Shaping a nanobody against a MarR family regulator

The target was a DNA-binding MarR family transcriptional regulator from Paraburkholderia, or possibly one domain of it. The site was a largely helical surface of nonpolar side chains, with acidic residues in an adjoining loop.

Target sequence: MHQIAVRTDQLADAKTLGQTYLLALRGMKNLGKRLEDAFRPTGLSVLQFCIMTMLLDDSAPTVKDIATACQLEMSRVSDQVSLLARGRLIATSAPPEDRRIRRVALTEIGLNSVLQALVSWQALDVELANIFSEGAFCELAAQSSPASVRRYAGNSDRSHA

Starting nanobody: QVQLQESGGGLVQAGGSLRLSCAASGSLSRFYFMGWYRQAPGKQREFVAISYRSSTLDAGSVKGRFTISRDNAKNTVYLQMNSLEPEDTAVYYCNVYQNGRNYWGQGTQVTVSA

Modelled complex:
């Protein structure tokens, strides 16, 4: 078996790509830390915040509705709903005719926590919002579509709407 | 697309009052956040008050002197500012938050003279 011959210009290109990748990873780590710091006073995880923002429109979604919207396993969403209910940030209810249905709604304490988290989020540097498409902060805060891992090759300009 | 039109700023002496208003138009969701932020010269923009449906939250710095209110029929939010102090001098910005996105007004100047 022969080693692949690598020309000097190919090594320089590979080094540049590696450096760019490491800078991107550092940037994402720093953003993650800023998000965690912003949410720390509320005690909410990013996922919990995203679930709770789905409750803002008063639709009283089911655990299944939330799992579908977030593209997560129902057990993972159910665990978070249980944690939020134990913290009295949300309440669950079932209609009398079908107790298997569990609808989820914010409590007043939960709405206050979402308001505080949103204010903390909006205090983040406006320049970070300009670096990412305007949907990037929405997806991080709400986690509405946890798609499978994808390269950002075909969707670079999702800033919008 | 959301458009915001602010009004009501101006010059007032300490102890005085002003009422700011902001009308939102465009593609508004059924429910959306409206609020007020302010920015003094050389400082970062800071939270003043926010409204969502019947719920509100105030910054501690305004100590119940400011009252946010909302007319849903007009998509308009108000900030009643009483007992104004020179430290309230700032550009006041209207904000709408919906669908993960912030929309900002152009700002209205409030100046409180001693």
């Amino acid at each position: 078996m022969h080693q692949i011959a690598v020309r000097t210009d190919q090594l320089a290109d590979a080094k540049t790509l590696g450096q760019t990748y490491l800078l991107a990873l550092r940037g994402m780590k720093n953003l993650g830390k800023r998000l965690e710091d912003a949410f720390r006073p509320t005690g909410l995880s990013v996922l919990q915040f995203c679930i709770m923002t789905m409750l803002l429109d008063d639709s009283a979604p089911t655990v299944k509705d939330i799992a579908t919207a977030c593209q997560l396993e129902m057990s993972r969403v159910s665990d978070q709903v249980s944690l939020l209910a134990r913290g009295r940030l949300i309440a669950t209810s079932a209609p009398p005719e079908d107790r298997r249905i569990r609808r989820v709604a914010l409590t007043e304490i939960g709405l206050n926590s979402v308001l505080q988290a949103l204010v903390s989020w909006q205090a983040l540097d406006v320049e970070l919002a300009n670096i990412f498409s305007e949907g990037a902060f929405c997806e991080l805060a709400a986690q509405s579509s946890p798609a499978s891992v994808r390269r950002y090759a075909g969707n670079s300009d999702r800033s919008h709407a | 697309q959301v458009q915001l039109q602010e009004s009501g700023g101006g010059l007032v002496q300490a102890g005085g009052s002003l009422r700011l208003s902001c009308a939102a138009s465009g593609s508004l969701s059924r429910f959306y956040f409206m609020g007020w932020y302010r920015q003094a010269p050389g400082k970062q923009r800071e939270f003043v008050a926010i409204s969502y449906r019947s719920s509100t939250l105030d910054a501690g710095s305004v100590k119940g002197r400011f009252t946010i209110s909302r007319d849903n029929a007009k998509n308009t939010v108000y900030l009643q500012m009483n007992s104004l102090e020179p430290e309230d001098t700032a550009v006041y910005y209207c904000n709408v938050y919906q669908n993960g996105r912030n929309y900002w007004g152009q700002g209205t100047q409030v100046t409180v003279s001693a």

All structures and outcomes here were model predictions, untested by experiment. Numbering runs sequentially along each chain rather than following an antibody scheme.

At the start, binder F33, Y52, S55, L57 and Y97 covered the target's leucine patch of L56, L111, L115 and L118. Binder F31 and R53 met the loop at target D57 and D58, while binder Y37, N95 and N102 hydrogen-bonded to target Q122. Each mutant was built from, and compared with, the best design so far, called the working design.

Here Y52R/S55F/N102S was predicted to lower binding sharply. No reliable binding arrangement emerged, leaving the cause unclear. Previously, binder Y52 had hydrogen-bonded to the backbone of target L56, S55 had touched target L111, and N102 had engaged target Q122.

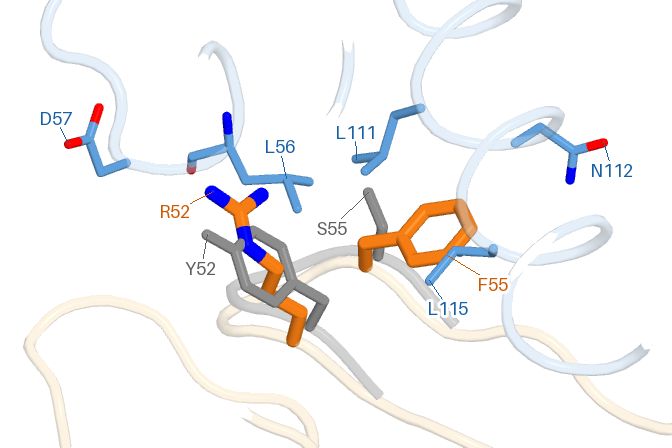
Y52R and S55F overlaid on the earlier pose near target L56, L111 and L115, with old side chains gray, new ones orange and target residues blue. These views use one predicted model apiece and draw its polar contacts as dashes; a bond that most other predictions lack is treated as absent in the text.

For F33I/S55K, predicted binding moved upward. In CDR1, the smaller isoleucine gave up target L56 but kept L115 and L118. In CDR2, lysine preserved the contact with target L111 and added a salt bridge to E108, plausibly because its long chain can cross a nonpolar surface and still deliver a charge. The nanobody shifted, and this became the working design.

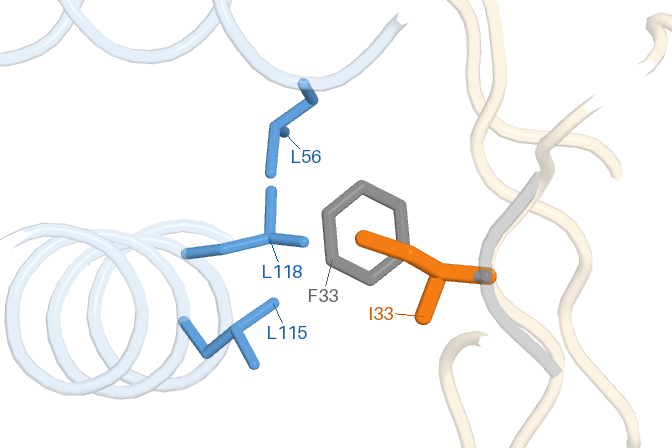
F33I beside target L56, L115 and L118.

In our computational screen, I50F/Y52F/Y97E was predicted to weaken binding greatly. Binder position 50 kept target L115 but lost V119, and position 52 lost its backbone hydrogen bond. In CDR3, glutamate only grazed target L118, where tyrosine had rested. A charge probably suited that leucine poorly, though the edits were not separated.

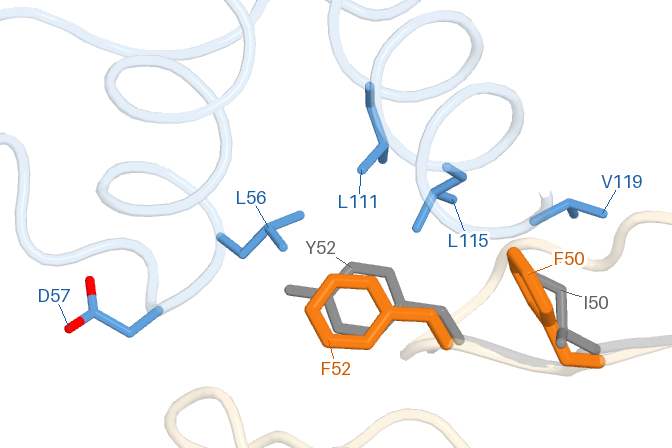
Y52F and I50F near target L56, L111, L115 and V119.

Here I33F/K55S/N99R lowered predicted binding. It restored two starting residues, regaining target L56 at position 33 but surrendering the salt bridge to target E108. Binder position 99 had no lasting contact before or after, so the reversal was the likelier cause.

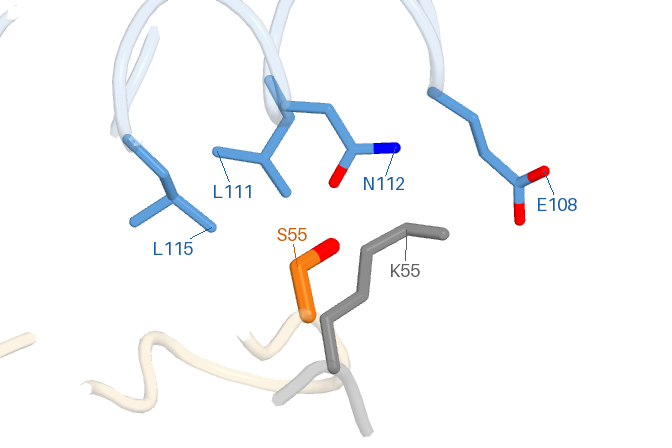
K55S near target E108, L111, N112 and L115.

With Y52F/N95T/N102W, modelled binding rose. Binder F52 kept its leucine contacts without the hydroxyl, T95 made no stable contact, and W102 lay against target L118 and Q122. As the nanobody shifted, positions 37, 95 and 102 lost their hydrogen bonds to target Q122, while framework W104 settled against it. Broad ring packing may have outweighed those bonds. All three edits entered the working design.

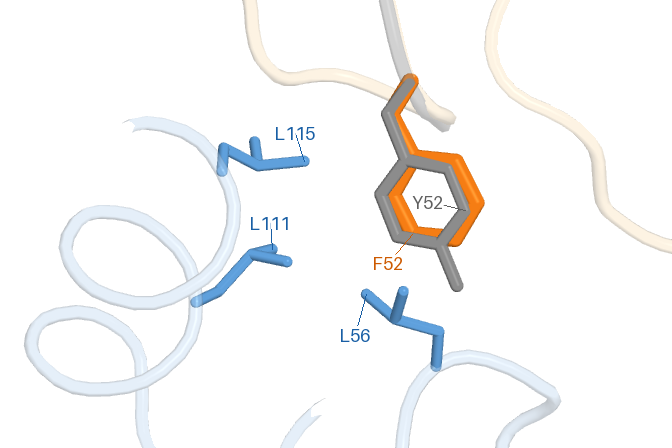
Y52F near target L56, L111 and L115, with the old binder overlaid on the new pose.

The screen predicted that R30V/I50V/L57P would weaken binding considerably. Binder position 30 had no steady contact either way, and V50 still reached target L115. Proline, however, lost leucine's hold on target L115 and Q116, and the nanobody docked differently. Its constrained backbone may also have disturbed CDR2.

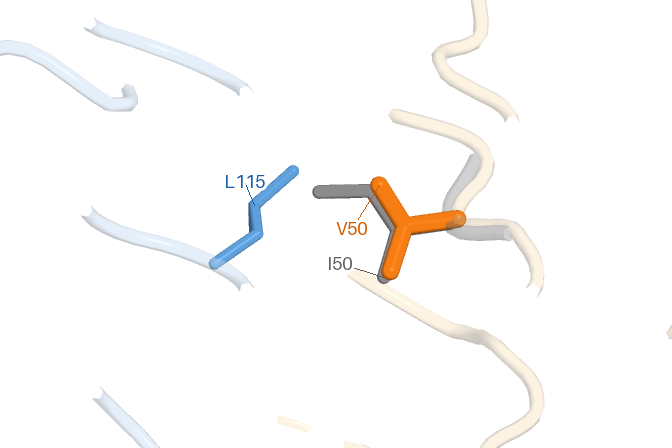
I50V beside target L115, with the old binder overlaid on the new pose.

Here F31M/R101L kept predicted binding about steady. Methionine retained target D57 but not D58, and leucine lost arginine's salt bridge to target D157 and hydrogen bond to S159. Binder R53 also lost its salt bridge, while R30 gained a bond to the backbone of target D57. The contacts did not readily explain the even result, and neither edit was kept.

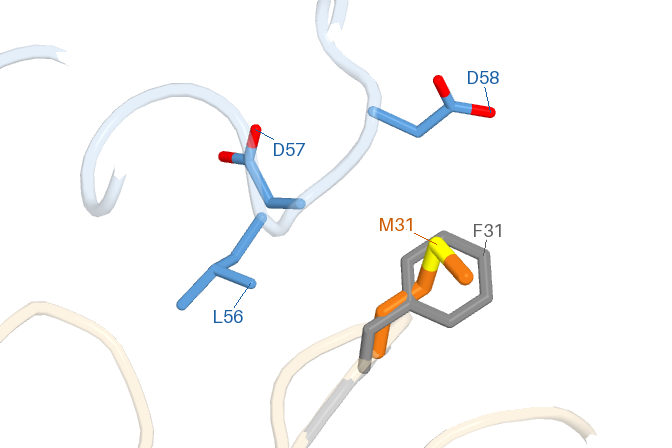
F31M near target L56, D57 and D58.

For Y97T/R101L, the predicted direction was downward. Binder position 101 again lost target D157 and S159, and the short threonine scarcely reached target L118. Since R101L had been tolerated in the previous mutant, losing the tyrosine ring was the more likely problem.

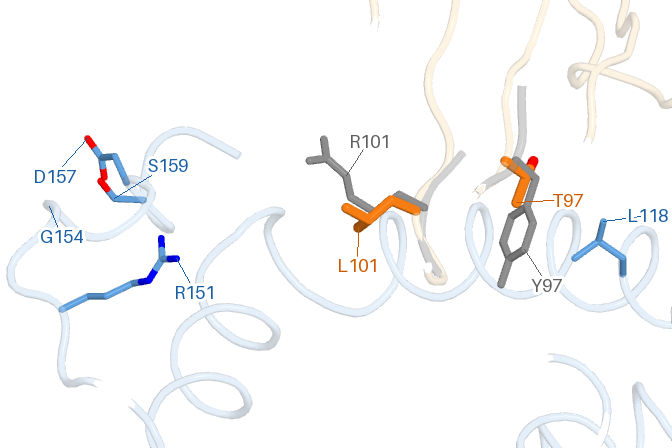
R101L and Y97T with target L118, D157 and S159.

In the screen, F31R/I33V/F52I was predicted to strengthen binding. Arginine stayed against target D57 and formed a salt bridge with D58, a natural match for this acidic loop. Binder position 33 traded target L115 for L118, and I52 kept L56 and L115 while releasing L111. Binder R53 gained hydrogen bonds to the backbone of target L55 and L56, and K55 reached L115, perhaps because the smaller residues made room. This became the working design.

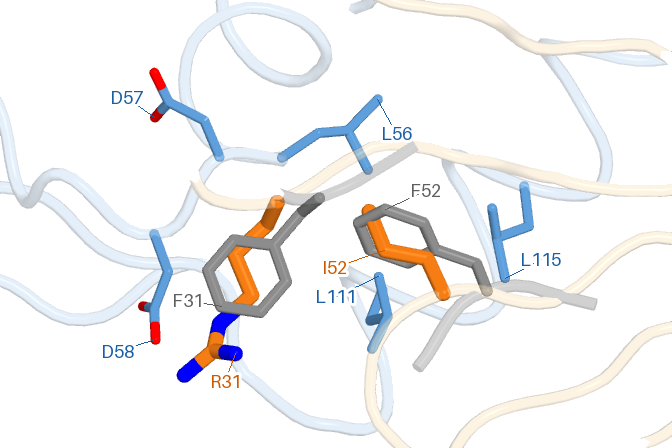
F52I and F31R near target L56, D57, D58 and L115.

Here R31G/I52R/Y97W reduced predicted binding. Glycine gave up the salt bridge to target D58. Binder R52 made its own but left the leucine side chains, and bonded to the backbone of target L55 and L56 as binder R53 let go. W97 touched target T53 and L56 but lost L118. Polar contacts had apparently just changed hands while packing suffered.

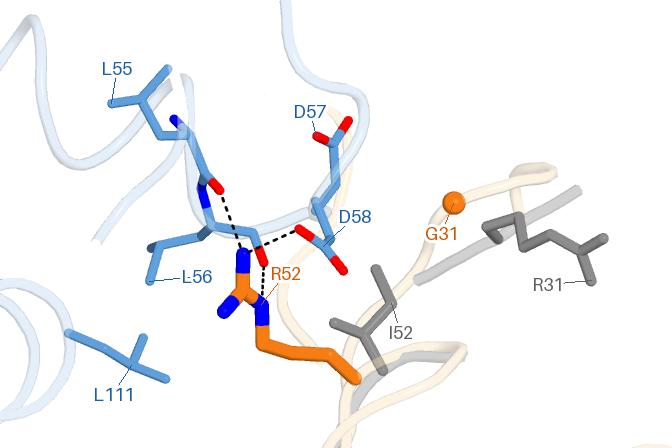
I52R and R31G near target L55, L56 and D58, with the old binder overlaid on the new pose.

With L57I/Y97M, expected binding fell. Isoleucine touched the same target residues as leucine, L115 and Q116, while methionine kept target L118 but lost L56. A flexible chain may have spanned those leucines less well than tyrosine.

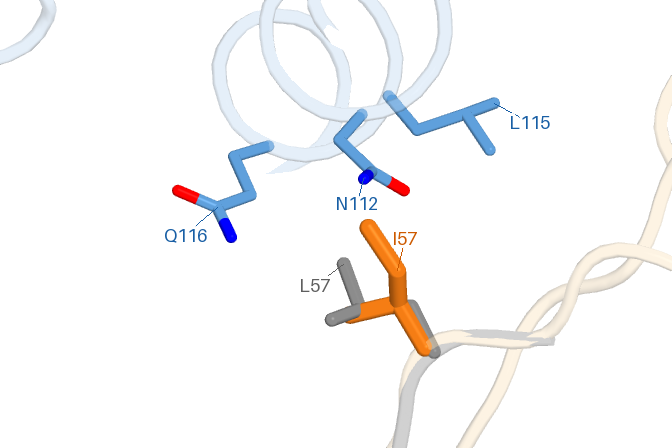
L57I near target N112, L115 and Q116, with the old binder overlaid on the new pose.

The screen predicted much weaker binding for V33W/K55T/W102R. No dependable complex was modelled, so the new contacts were unknown. Binder V33 and W102 had both covered target L118, and K55 had lain along target L111, N112 and L115. Added bulk at 33 or charge at 102 could have disrupted that fit.

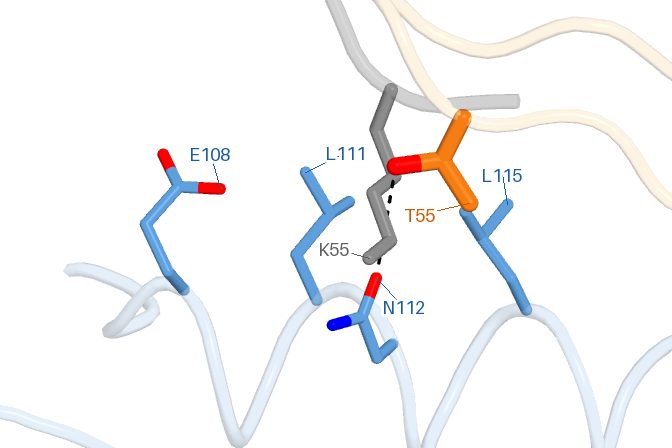
K55T near target E108, L111, N112 and L115.

Here R31H/W102Y cut predicted binding steeply. Histidine, usually neutral, still touched target D57 and D58 but made no salt bridge. Tyrosine held no steady contact where tryptophan had covered target L118 and Q122. Either loss could have mattered, despite the modest look of both edits.

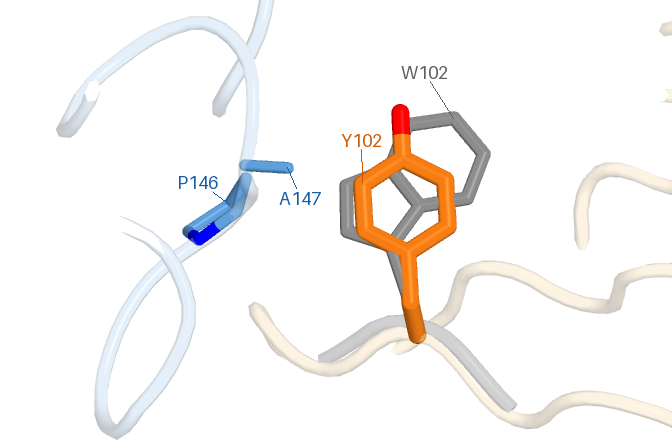
W102Y with target P146 and A147, with the old binder overlaid on the new pose.

For R31Q/I50G/L57K, predicted binding went far downward. Glutamine lost the salt bridge to target D58, glycine hardly reached target L115, and lysine left L115 and Q116 to bond with the backbone of target L106. The nanobody took a different pose, possibly because so much cover on L115 had gone.

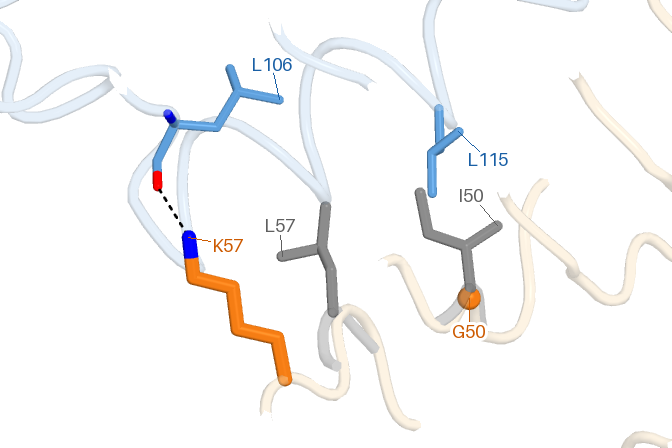
L57K and I50G near target L106 and L115, with the old binder overlaid on the new pose.

In the screen, I52V/L57F/Y97F was predicted to weaken binding markedly. Binder positions 52 and 97 both lost target L56. F57 kept target L115 and Q116, but binder K55 slipped off L115. All the new side chains were nonpolar, which suggested that reach and shape mattered too.

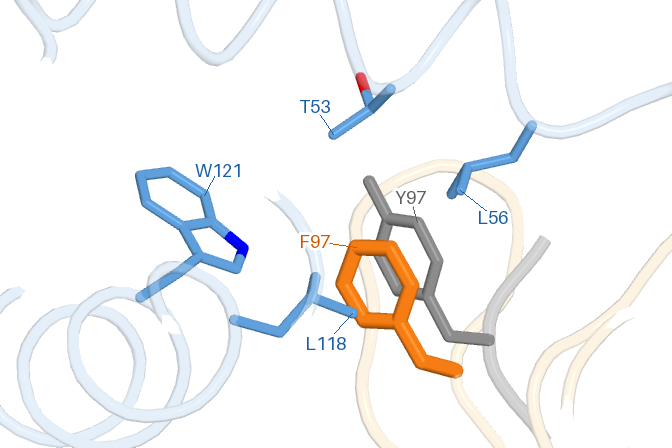
Y97F near target T53, L56, L118 and W121.

Here V33Q/I52Y/L57Y lowered predicted binding drastically, and no trustworthy pose was found. The replaced binder residues had covered target L56, L115, Q116 and L118. Tyrosine at 52 had been accommodated in earlier designs, so any crowding probably depended on the combination.

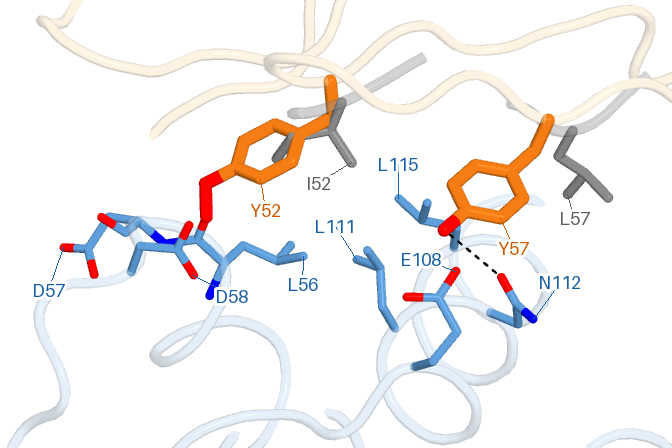
L57Y and I52Y near target L56, L111 and L115.

The best design overall was the one produced by F31R/I33V/F52I, which carried F31R/F33V/Y52I/S55K/N95T/N102W relative to the start. It had a confidently modelled interface and was predicted to bind far better than the starting nanobody.

Final nanobody: QVQLQESGGGLVQAGGSLRLSCAASGSLSRRYVMGWYRQAPGKQREFVAISIRSKTLDAGSVKGRFTISRDNAKNTVYLQMNSLEPEDTAVYYCTVYQNGRWYWGQGTQVTVSA

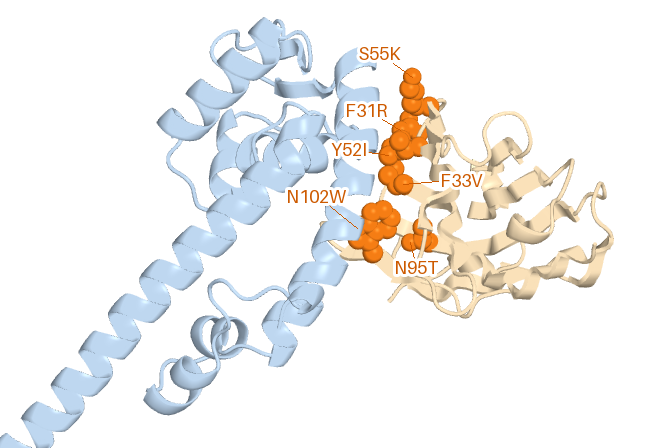
The final complex, with the target pale blue, the binder pale orange and side chains that differ from the start as orange spheres.

The predictions favored close-fitting nonpolar cover for target L56, L115 and L118: compact branched side chains at binder 33, 50 and 52, leucine at 57, and tyrosine at 97 spanning L56 and L118. They favored arginines at binder 31 and 53 facing target D58, and lysine at 55, which ended up packing along target L111, N112 and L115 without its earlier salt bridge. Tryptophan at binder 102 suited target L118 and Q122, supported by framework Y37 and W104 on Q122 and F47 on V119.

The predictions disfavored mutants that put charge against the leucine patch, removed R31 or W102, or replaced L57 or Y97, even with similar residues. Because edits always came in groups, these preferences are inferences about combinations, and no single edit can claim the credit.